# Substitutions in a nanobody against the Pseudomonas aeruginosa TusC homolog

The nanobody covered a largely hydrophobic helical surface of the TusC homolog from Pseudomonas aeruginosa, with a charged patch at one end and strands alongside. All structures and binding outcomes described here were computed, not measured.

Target sequence: MSQSLLIISRQSPWSGPSAREALDIALAGGAFDLPVGMLFLDDGAFQLAPGQHPAHLQQKDLQANLQALPMFGVDDLYVSARSLRERGLAEERLALAVEVLDDQALRDLLQRYDQVITL

Starting nanobody: DVQLVESGGGLVQPGGSLRLSCAASGFIFERDIDGWFRQAPGKEREFIGTIYWDGEVLWYAVSEKGRFTISRDNSKNTLYLQMNSLRPEDTAVYYCARVNLGPGVGPSLYWGQGTLVTVSS

Folding the sequences together gives this model.
């Protein structure tokens, strides 16, 4: 029986390799058929901005790979509502289908996973 | 021809140690995430842990913390699993696996054939 893993992605696409690394881990977890979920938190919410956003020029491969998550069995995708609001991101305009969580739902989510890693 | 081959399995006494190897060949080395798994008779495959291509261990299954160590030697394209303080419940076939995350293409998953580890007096 495999333990479940929540991957918290907290960094923007432009703040170093962490956004890519979190995505790599999620894709590999899905490919391994492990029960994985992914939460976009804080500046990680910028990874979900529409693909034509000027700040995404160096992140074109990132957005393409984000869209691969459901294809590899990573369907449990979440984003913090507060993180979106603080960054001016509209939940109806996100580039990926994710469940938007308020702070209470986010706390509940963390309790549902056996392990949590943060990047 | 893409291949993962495990070796180093065998019979070992409780409390002993064993080092498994997983030799990778035929891969275009770029980005990958490797994992170790095991399957005891009559049980589902169990996750042990994963390591990133740069040698950073990403996580271990909680039950294996402190006894097992994953490492990688990129000069030999080989993945290792060091197992210490072995117990009879560690008896299983051990598998390595690789997810290749090549550019512009979704992940590709490869499995080795497995190597048997038996922990018995």
């Amino acid at each position: 029986m495999s333990q479940s893993l929540l991957i918290i992605s907290r960094q923007s696409p432009w703040s170093g390799p962490s956004a890519r690394e979190a995505l790599d881990i999620a894709l590999a977890g899905g490919a391994f058929d492990l029960p994985v979920g992914m939460l976009f938190l804080d500046d990680g919410a910028f990874q979900l901005a529409p693909g034509q956003h000027p700040a995404h020029l160096q992140q074109k491969d990132l957005q393409a790979n984000l869209q691969a998550l459901p294809m590899f069995g990573v369907d449990d995708l979440y984003v913090s509502a507060r993180s979106l609001r603080e960054r001016g991101l509209a939940e109806e305009r996100l580039a990926l289908a994710v469940e938007v969580l308020d702070d209470q739902a986010l706390r509940d989510l963390l309790q549902r996973y056996d392990q949590v890693i943060t990047l | 021809d893409v291949q993962l081959v495990e070796s180093g399995g065998g019979l070992v006494q409780p409390g002993g140690s064993l080092r498994l190897s997983c030799a990778a060949s035929g891969f275009i080395f770029e980005r990958d995430i490797d994992g170790w798994f095991r399957q005891a008779p009559g049980k589902e495959r169990e996750f042990i842990g994963t390591i990133y291509w740069d040698g950073e261990v990403l996580w271990y299954a909680v039950s294996e913390k402190g006894r097992f160590t994953i490492s990688r030697d990129n000069s030999k394209n080989t993945l290792y699993l060091q197992m210490n303080s072995l117990r009879p419940e560690d008896t299983a076939v051990y598998y390595c696996a690789r997810v290749n995350l090549g550019p512009g293409v979704g992940p590709s998953l490869y499995w080795g054939q497995g190597t048997l580890v038996t922990v018995s007096s």

Numbering is sequential along each chain and follows no antibody scheme. Initially, the binder's Phe37, Thr50, Ala97, Val99 and Leu109 surrounded target Phe32, while its Arg31 and Tyr52 made polar contacts with target Asp24. Each trial modified the parent, the best binder so far.

## Trial 1: asparagine 100 to serine, leucine 101 to phenylalanine

These CDR3 substitutions were predicted to diminish binding greatly. Leu101 had rested against target Asp24 and Leu27, whereas Asn100 had no stable contact. The variant could not be placed reliably, leaving the cause unresolved, and was discarded.

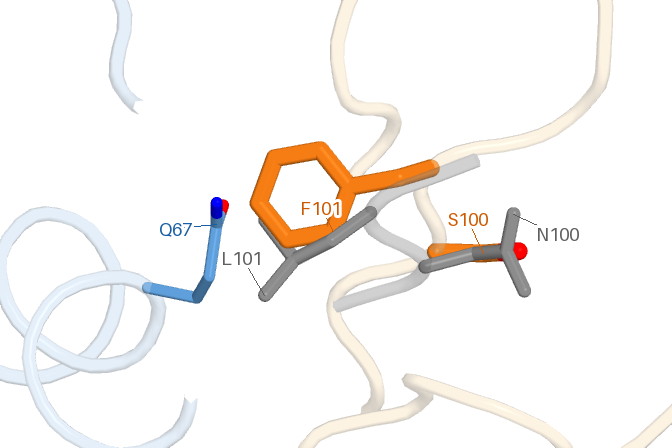
Serine 100 and phenylalanine 101 (orange) are shown with target Gln67 (blue) and the old side chains (gray), the parent overlaid on the new pose. Dashes in these pictures mark polar contacts in a single prediction; the text goes by what most predictions agree on, which may be fewer bonds.

## Trial 2: isoleucine 33 to leucine

Predicted affinity was essentially unchanged by this CDR1 substitution. Leucine touched target Asp24 and Ala28 as isoleucine had, suggesting that either branching pattern fitted. The parent was kept.

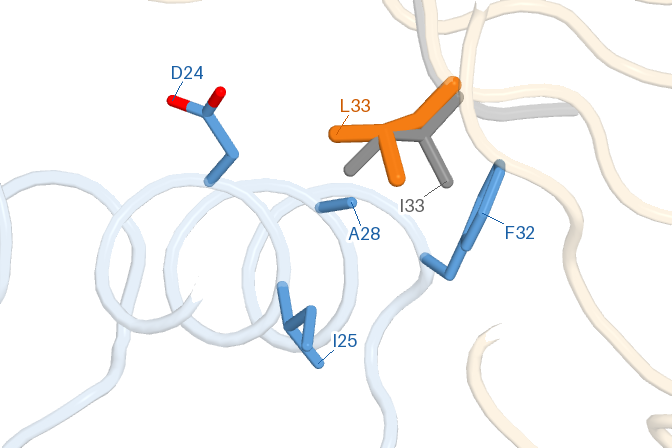
Isoleucine 33 to leucine is shown with target Asp24, Ile25, Ala28 and Phe32.

## Trial 3: glutamate 56 to arginine, leucine 101 to phenylalanine

This pair was predicted to boost binding greatly. In CDR2, Glu56 had lacked a steady partner, but Arg56 formed a salt bridge with target Glu21. Phe101 preserved leucine's contacts with target Asp24 and Leu27. Reversing a charge beside an acidic patch plausibly helped, although neither substitution was tested alone. Both were carried forward.

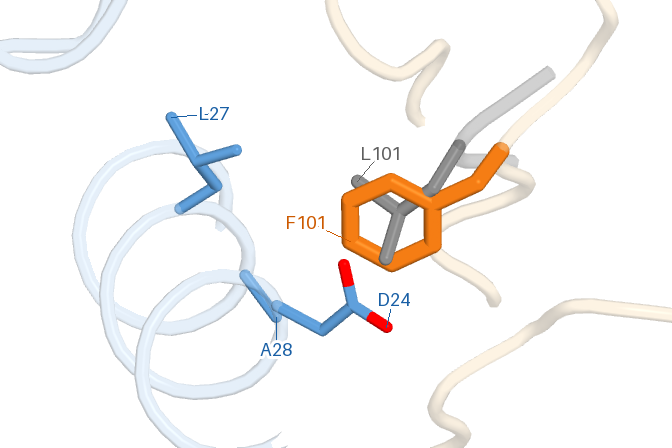
Leucine 101 to phenylalanine appears beside target Asp24, Leu27 and Ala28.

## Trial 4: tryptophan 59 to glutamate, valine 99 to phenylalanine

The modelled interface deteriorated sharply with these substitutions. Trp59 in CDR2 had lain against target Leu5 and Ile25; glutamate only grazed Gln3 and Gln115. In CDR3, Phe99 extended valine's contacts with target Ala28 and Phe32 to Leu27, Ala31 and Phe72, but the binder shifted and its Tyr52 lost the hydrogen bond to target Asp24. Charge near a hydrophobic patch, extra bulk, or both could have been responsible. Neither substitution was kept.

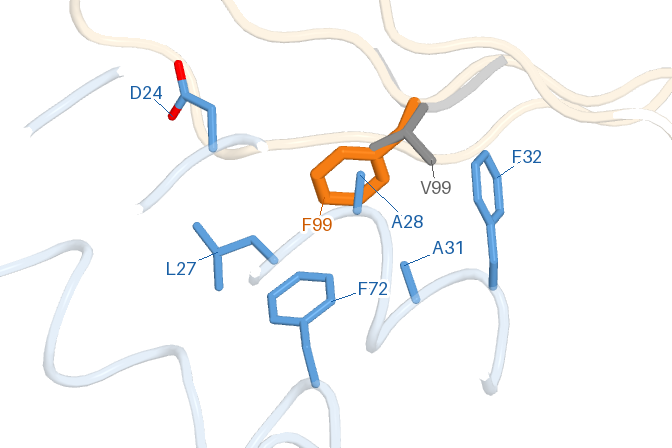
Valine 99 to phenylalanine is drawn with target Leu27, Ala28, Ala31, Phe32 and Phe72.

## Trial 5: tryptophan 59 to alanine, proline 107 to isoleucine

This variant was predicted to bind far worse. Ala59 merely brushed target Leu5, Gln115 and Ile117, and binder Val62 lost its backbone hydrogen bond to target Gln3. In CDR3, Ile107 retained proline's contact with target Phe72 but not Leu27. Removing the large indole ring probably left a gap, though its effect was not isolated. The parent stood.

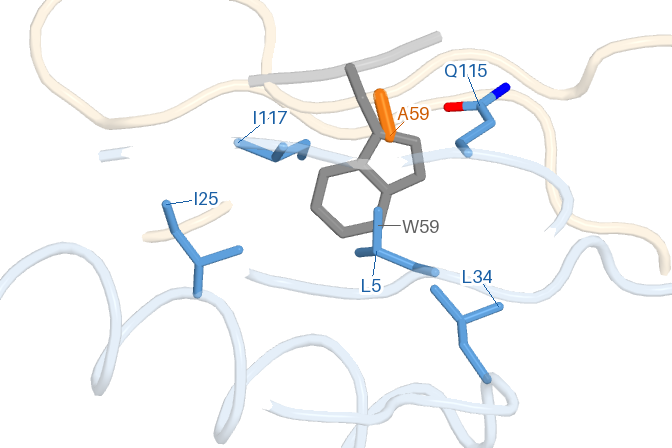
Tryptophan 59 to alanine is shown with target Leu5, Ile25, Leu34, Gln115 and Ile117.

## Trial 6: tryptophan 59 to methionine

Predicted affinity was slightly lower with methionine. It kept target Leu5 and reached Gln115 and Ile117, but lost Ile25, and the hydrogen bond from binder Val62 again disappeared. A flexible hydrophobic chain apparently replaced much, but not all, of the ring's packing. Tryptophan stayed.

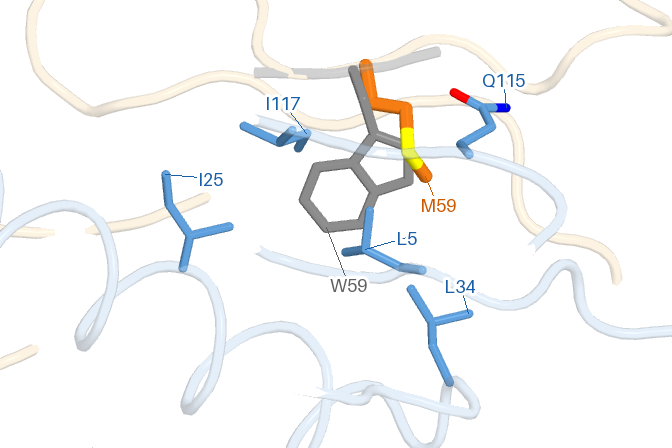
Tryptophan 59 to methionine appears among target Leu5, Ile25, Leu34, Gln115 and Ile117.

## Trial 7: tyrosine 52 to asparagine, tryptophan 59 to asparagine, valine 99 to isoleucine

Together these substitutions were predicted to diminish binding severely. In the parent, Tyr52 had engaged target Glu21 and Asp24, Trp59 had covered Leu5 and Ile25, and Val99 had met Ala28 and Phe32. No dependable pose emerged, perhaps because two small polar residues could not replace two aromatic rings. All three were dropped.

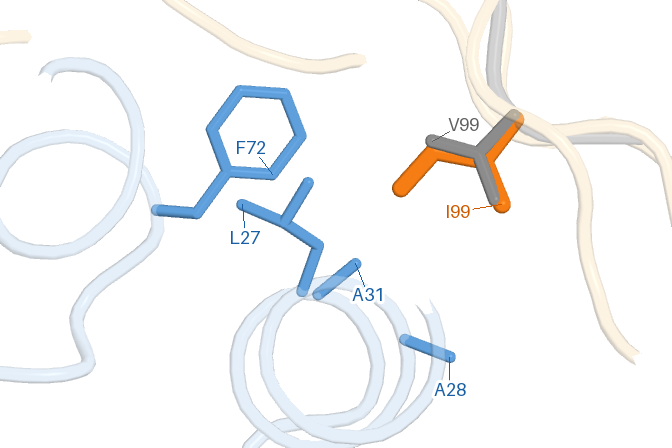
Valine 99 to isoleucine is shown with target Leu27, Ala28, Ala31 and Phe72, the parent overlaid on the new pose.

## Trial 8: glutamate 30 to proline

The modelled interface improved slightly with this CDR1 substitution. Neither residue touched the target consistently, but binder Asp54 no longer lay close to the like-charged target Glu21. Proline may have stiffened the loop, or removing a negative charge may have suited the acidic patch. It entered the parent.

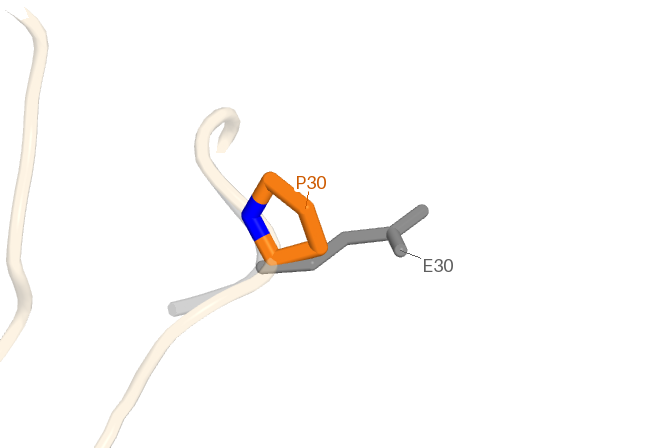
Glutamate 30 to proline is shown with no target residue near enough to draw.

## Trial 9: isoleucine 28 to threonine, asparagine 100 to alanine, proline 107 to isoleucine

This combination was predicted to bind about as well as the parent. Positions 28 and 100 made no lasting contacts before or after, and Ile107 met target Leu27 and Phe72 as proline had. Like charges drew together, binder Arg31 near target Lys60 and binder Asp54 near target Glu21, possibly offsetting any benefit. The variant was set aside.

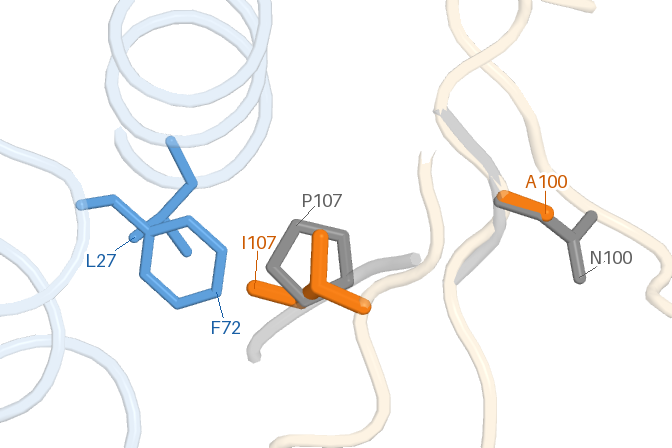
Proline 107 to isoleucine and asparagine 100 to alanine appear with target Leu27 and Phe72.

## Trial 10: asparagine 100 to alanine, proline 107 to isoleucine

Predicted affinity was slightly higher with this pair. Ala100 had no steady partner, and Ile107 maintained the contacts with target Leu27 and Phe72, perhaps fitting that hydrophobic patch better. Binder Arg31 also gained packing against target Asp24. Both substitutions were adopted; comparison with trial 9 suggested that Thr28 had cancelled their small benefit.

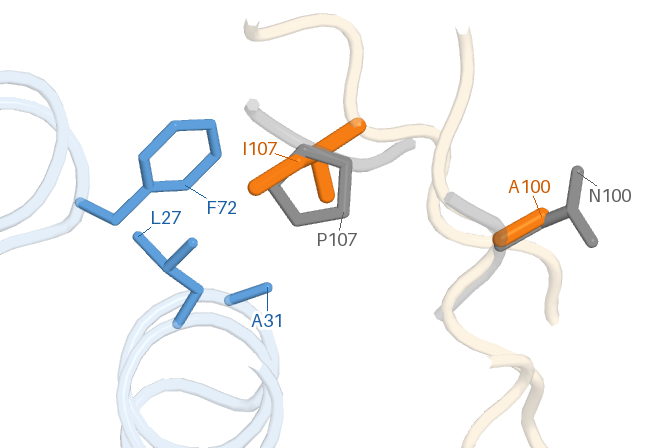
Proline 107 to isoleucine and asparagine 100 to alanine appear with target Leu27, Ala31 and Phe72.

## Trial 11: arginine 56 to tyrosine, tryptophan 59 to tyrosine

With two tyrosines, the nanobody was predicted to bind much worse. Arg56 had paired with target Glu21, and Trp59 had covered Leu5, Ile25 and Leu34. The new pose was uncertain, but tyrosine lacks arginine's charge and tryptophan's breadth, so either loss might have mattered. The parent remained.

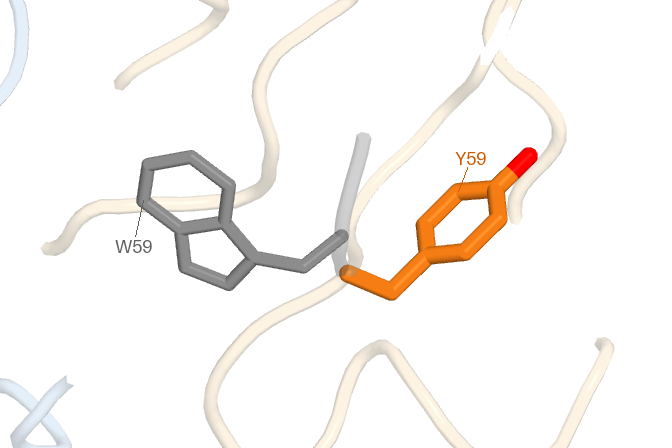
Tryptophan 59 to tyrosine is shown with the parent overlaid on the new pose and no target residue within drawing range.

## Trial 12: alanine 97 to tyrosine, phenylalanine 101 to asparagine

Predicted affinity was far lower after these CDR3 substitutions. Ala97 had touched target Phe32, and Phe101 had lain across Asp24 and Leu27. Tyrosine may have crowded target Phe32 while asparagine removed hydrophobic surface, but no trustworthy pose was available to check this. Both were rejected.

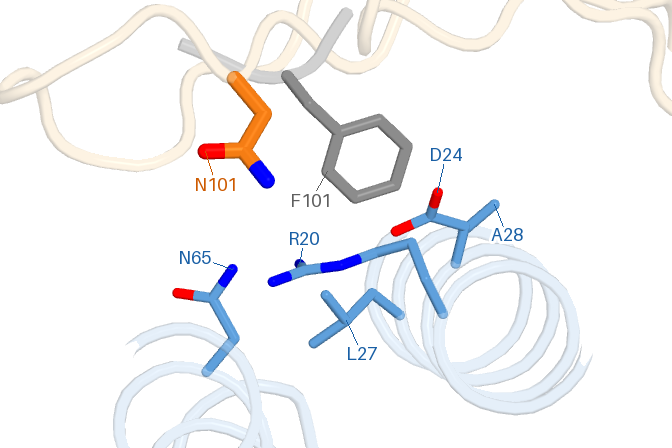
Phenylalanine 101 to asparagine is drawn with target Arg20, Asp24, Leu27, Ala28 and Asn65.

## Trial 13: isoleucine 33 to valine, glycine 106 to asparagine

These substitutions left predicted binding about the same. The shorter Val33 kept target Ala28 but lost Asp24 and Ile25, while binder Tyr52 gained packing against Asp24. Position 106 in CDR3 had no stable contact with either residue. Neither substitution was retained.

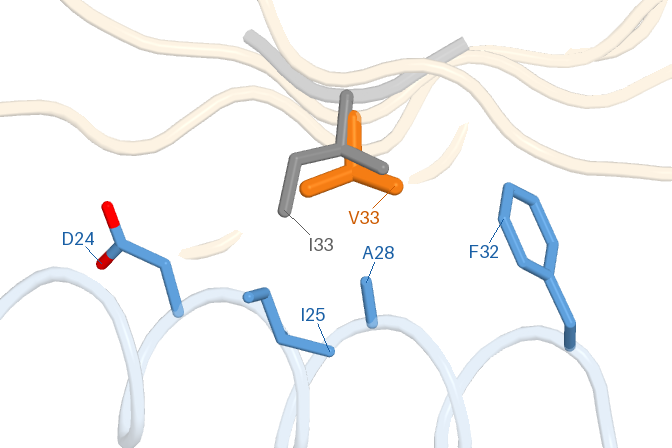
Isoleucine 33 to valine is shown with target Asp24, Ile25, Ala28 and Phe32.

## Trial 14: isoleucine 33 to valine

Alone, this substitution also had little effect on predicted affinity. Valine again touched only target Ala28, and binder Tyr52 again settled against target Asp24, possibly compensating. Isoleucine stayed, although its extra reach appeared dispensable.

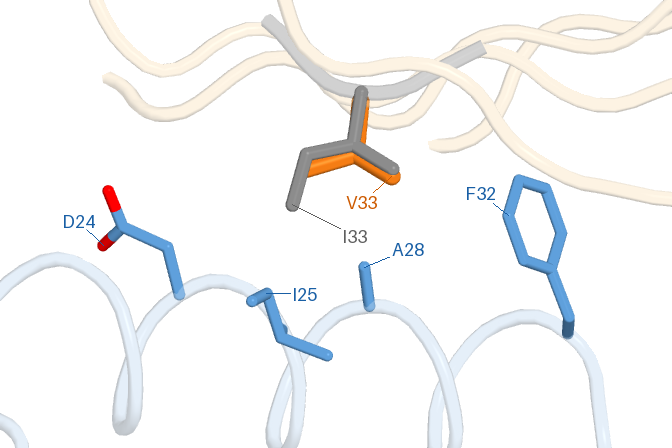
Isoleucine 33 to valine appears beside target Asp24, Ile25, Ala28 and Phe32.

## Trial 15: phenylalanine 29 to serine, aspartate 32 to phenylalanine, tryptophan 53 to phenylalanine

These CDR1 and CDR2 substitutions were predicted to boost binding. None of the three positions held a steady target contact before or after. Binder Tyr52 gained packing against target Asp24, but that had also happened in neutral trials, so the contacts did not explain the improvement. All three were carried forward.

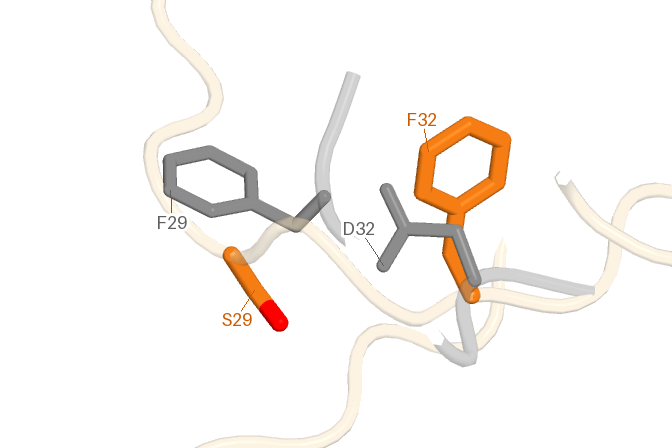
Phenylalanine 29 to serine and aspartate 32 to phenylalanine are shown with no target residue close enough to draw.

## Trial 16: isoleucine 33 to valine, phenylalanine 53 to tyrosine

The modelled interface was comparable to the parent's after these substitutions. Val33 once more gave up target Asp24 and Ile25 while keeping Ala28. Position 53 still lacked a consistent partner, so its added hydroxyl apparently mattered little. The parent was kept.

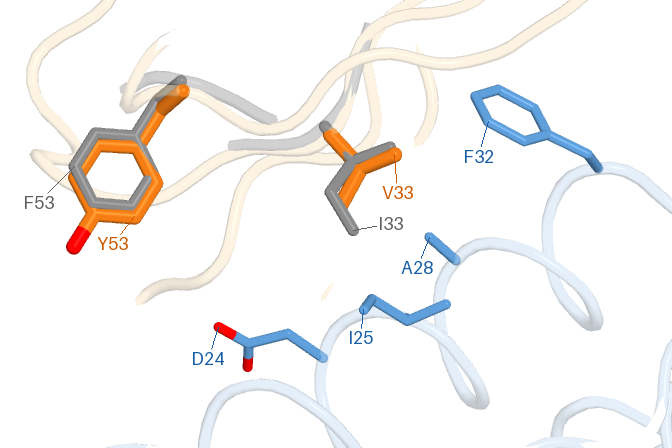
Isoleucine 33 to valine and phenylalanine 53 to tyrosine appear with target Asp24, Ile25, Ala28 and Phe32.

## The final design and what the predictions favored

The best design came from trial 15 and was predicted to bind far better than the starting nanobody. It carried Ser29, Pro30, Phe32, Phe53, Arg56, Ala100, Phe101 and Ile107.

Final nanobody: DVQLVESGGGLVQPGGSLRLSCAASGFISPRFIDGWFRQAPGKEREFIGTIYFDGRVLWYAVSEKGRFTISRDNSKNTLYLQMNSLRPEDTAVYYCARVAFGPGVGISLYWGQGTLVTVSS

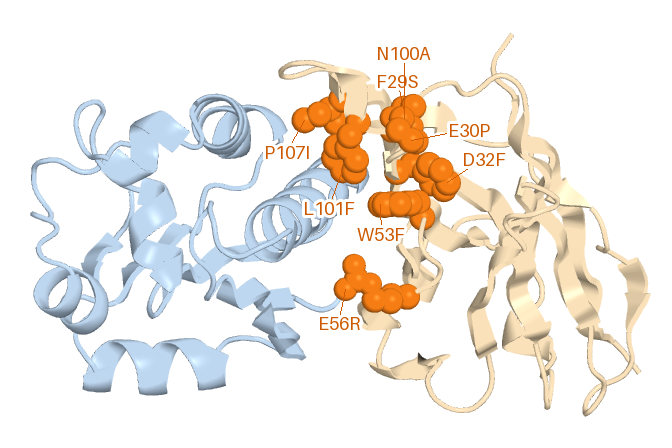
The final complex shows the target in pale blue, the binder in pale orange and substituted side chains as orange spheres.

The predictions favored broad hydrophobic coverage. Binder Trp59 spanned target Leu5, Ile25 and Leu34, with methionine a slightly poorer alternative. Compact Ala97 and Val99 joined Phe37, Thr50 and Leu109 around target Phe32, while Phe101 and Ile107 covered target Leu27. Position 33 accepted isoleucine, leucine or valine.

At the acidic patch, the favored binder offered positive charges and a hydrogen bond donor: Arg56 for target Glu21, and Arg31 and Tyr52 for target Asp24. At the edge, its Tyr60 and Val62 made backbone hydrogen bonds to target Gln115 and Gln3.

The predictions argued against small or polar residues at binder position 59, bulky aromatics at 97 or 99, asparagine at 52 or 101, and removal of the charge at 56. Each of these was tried only in combination, so their individual costs remained uncertain.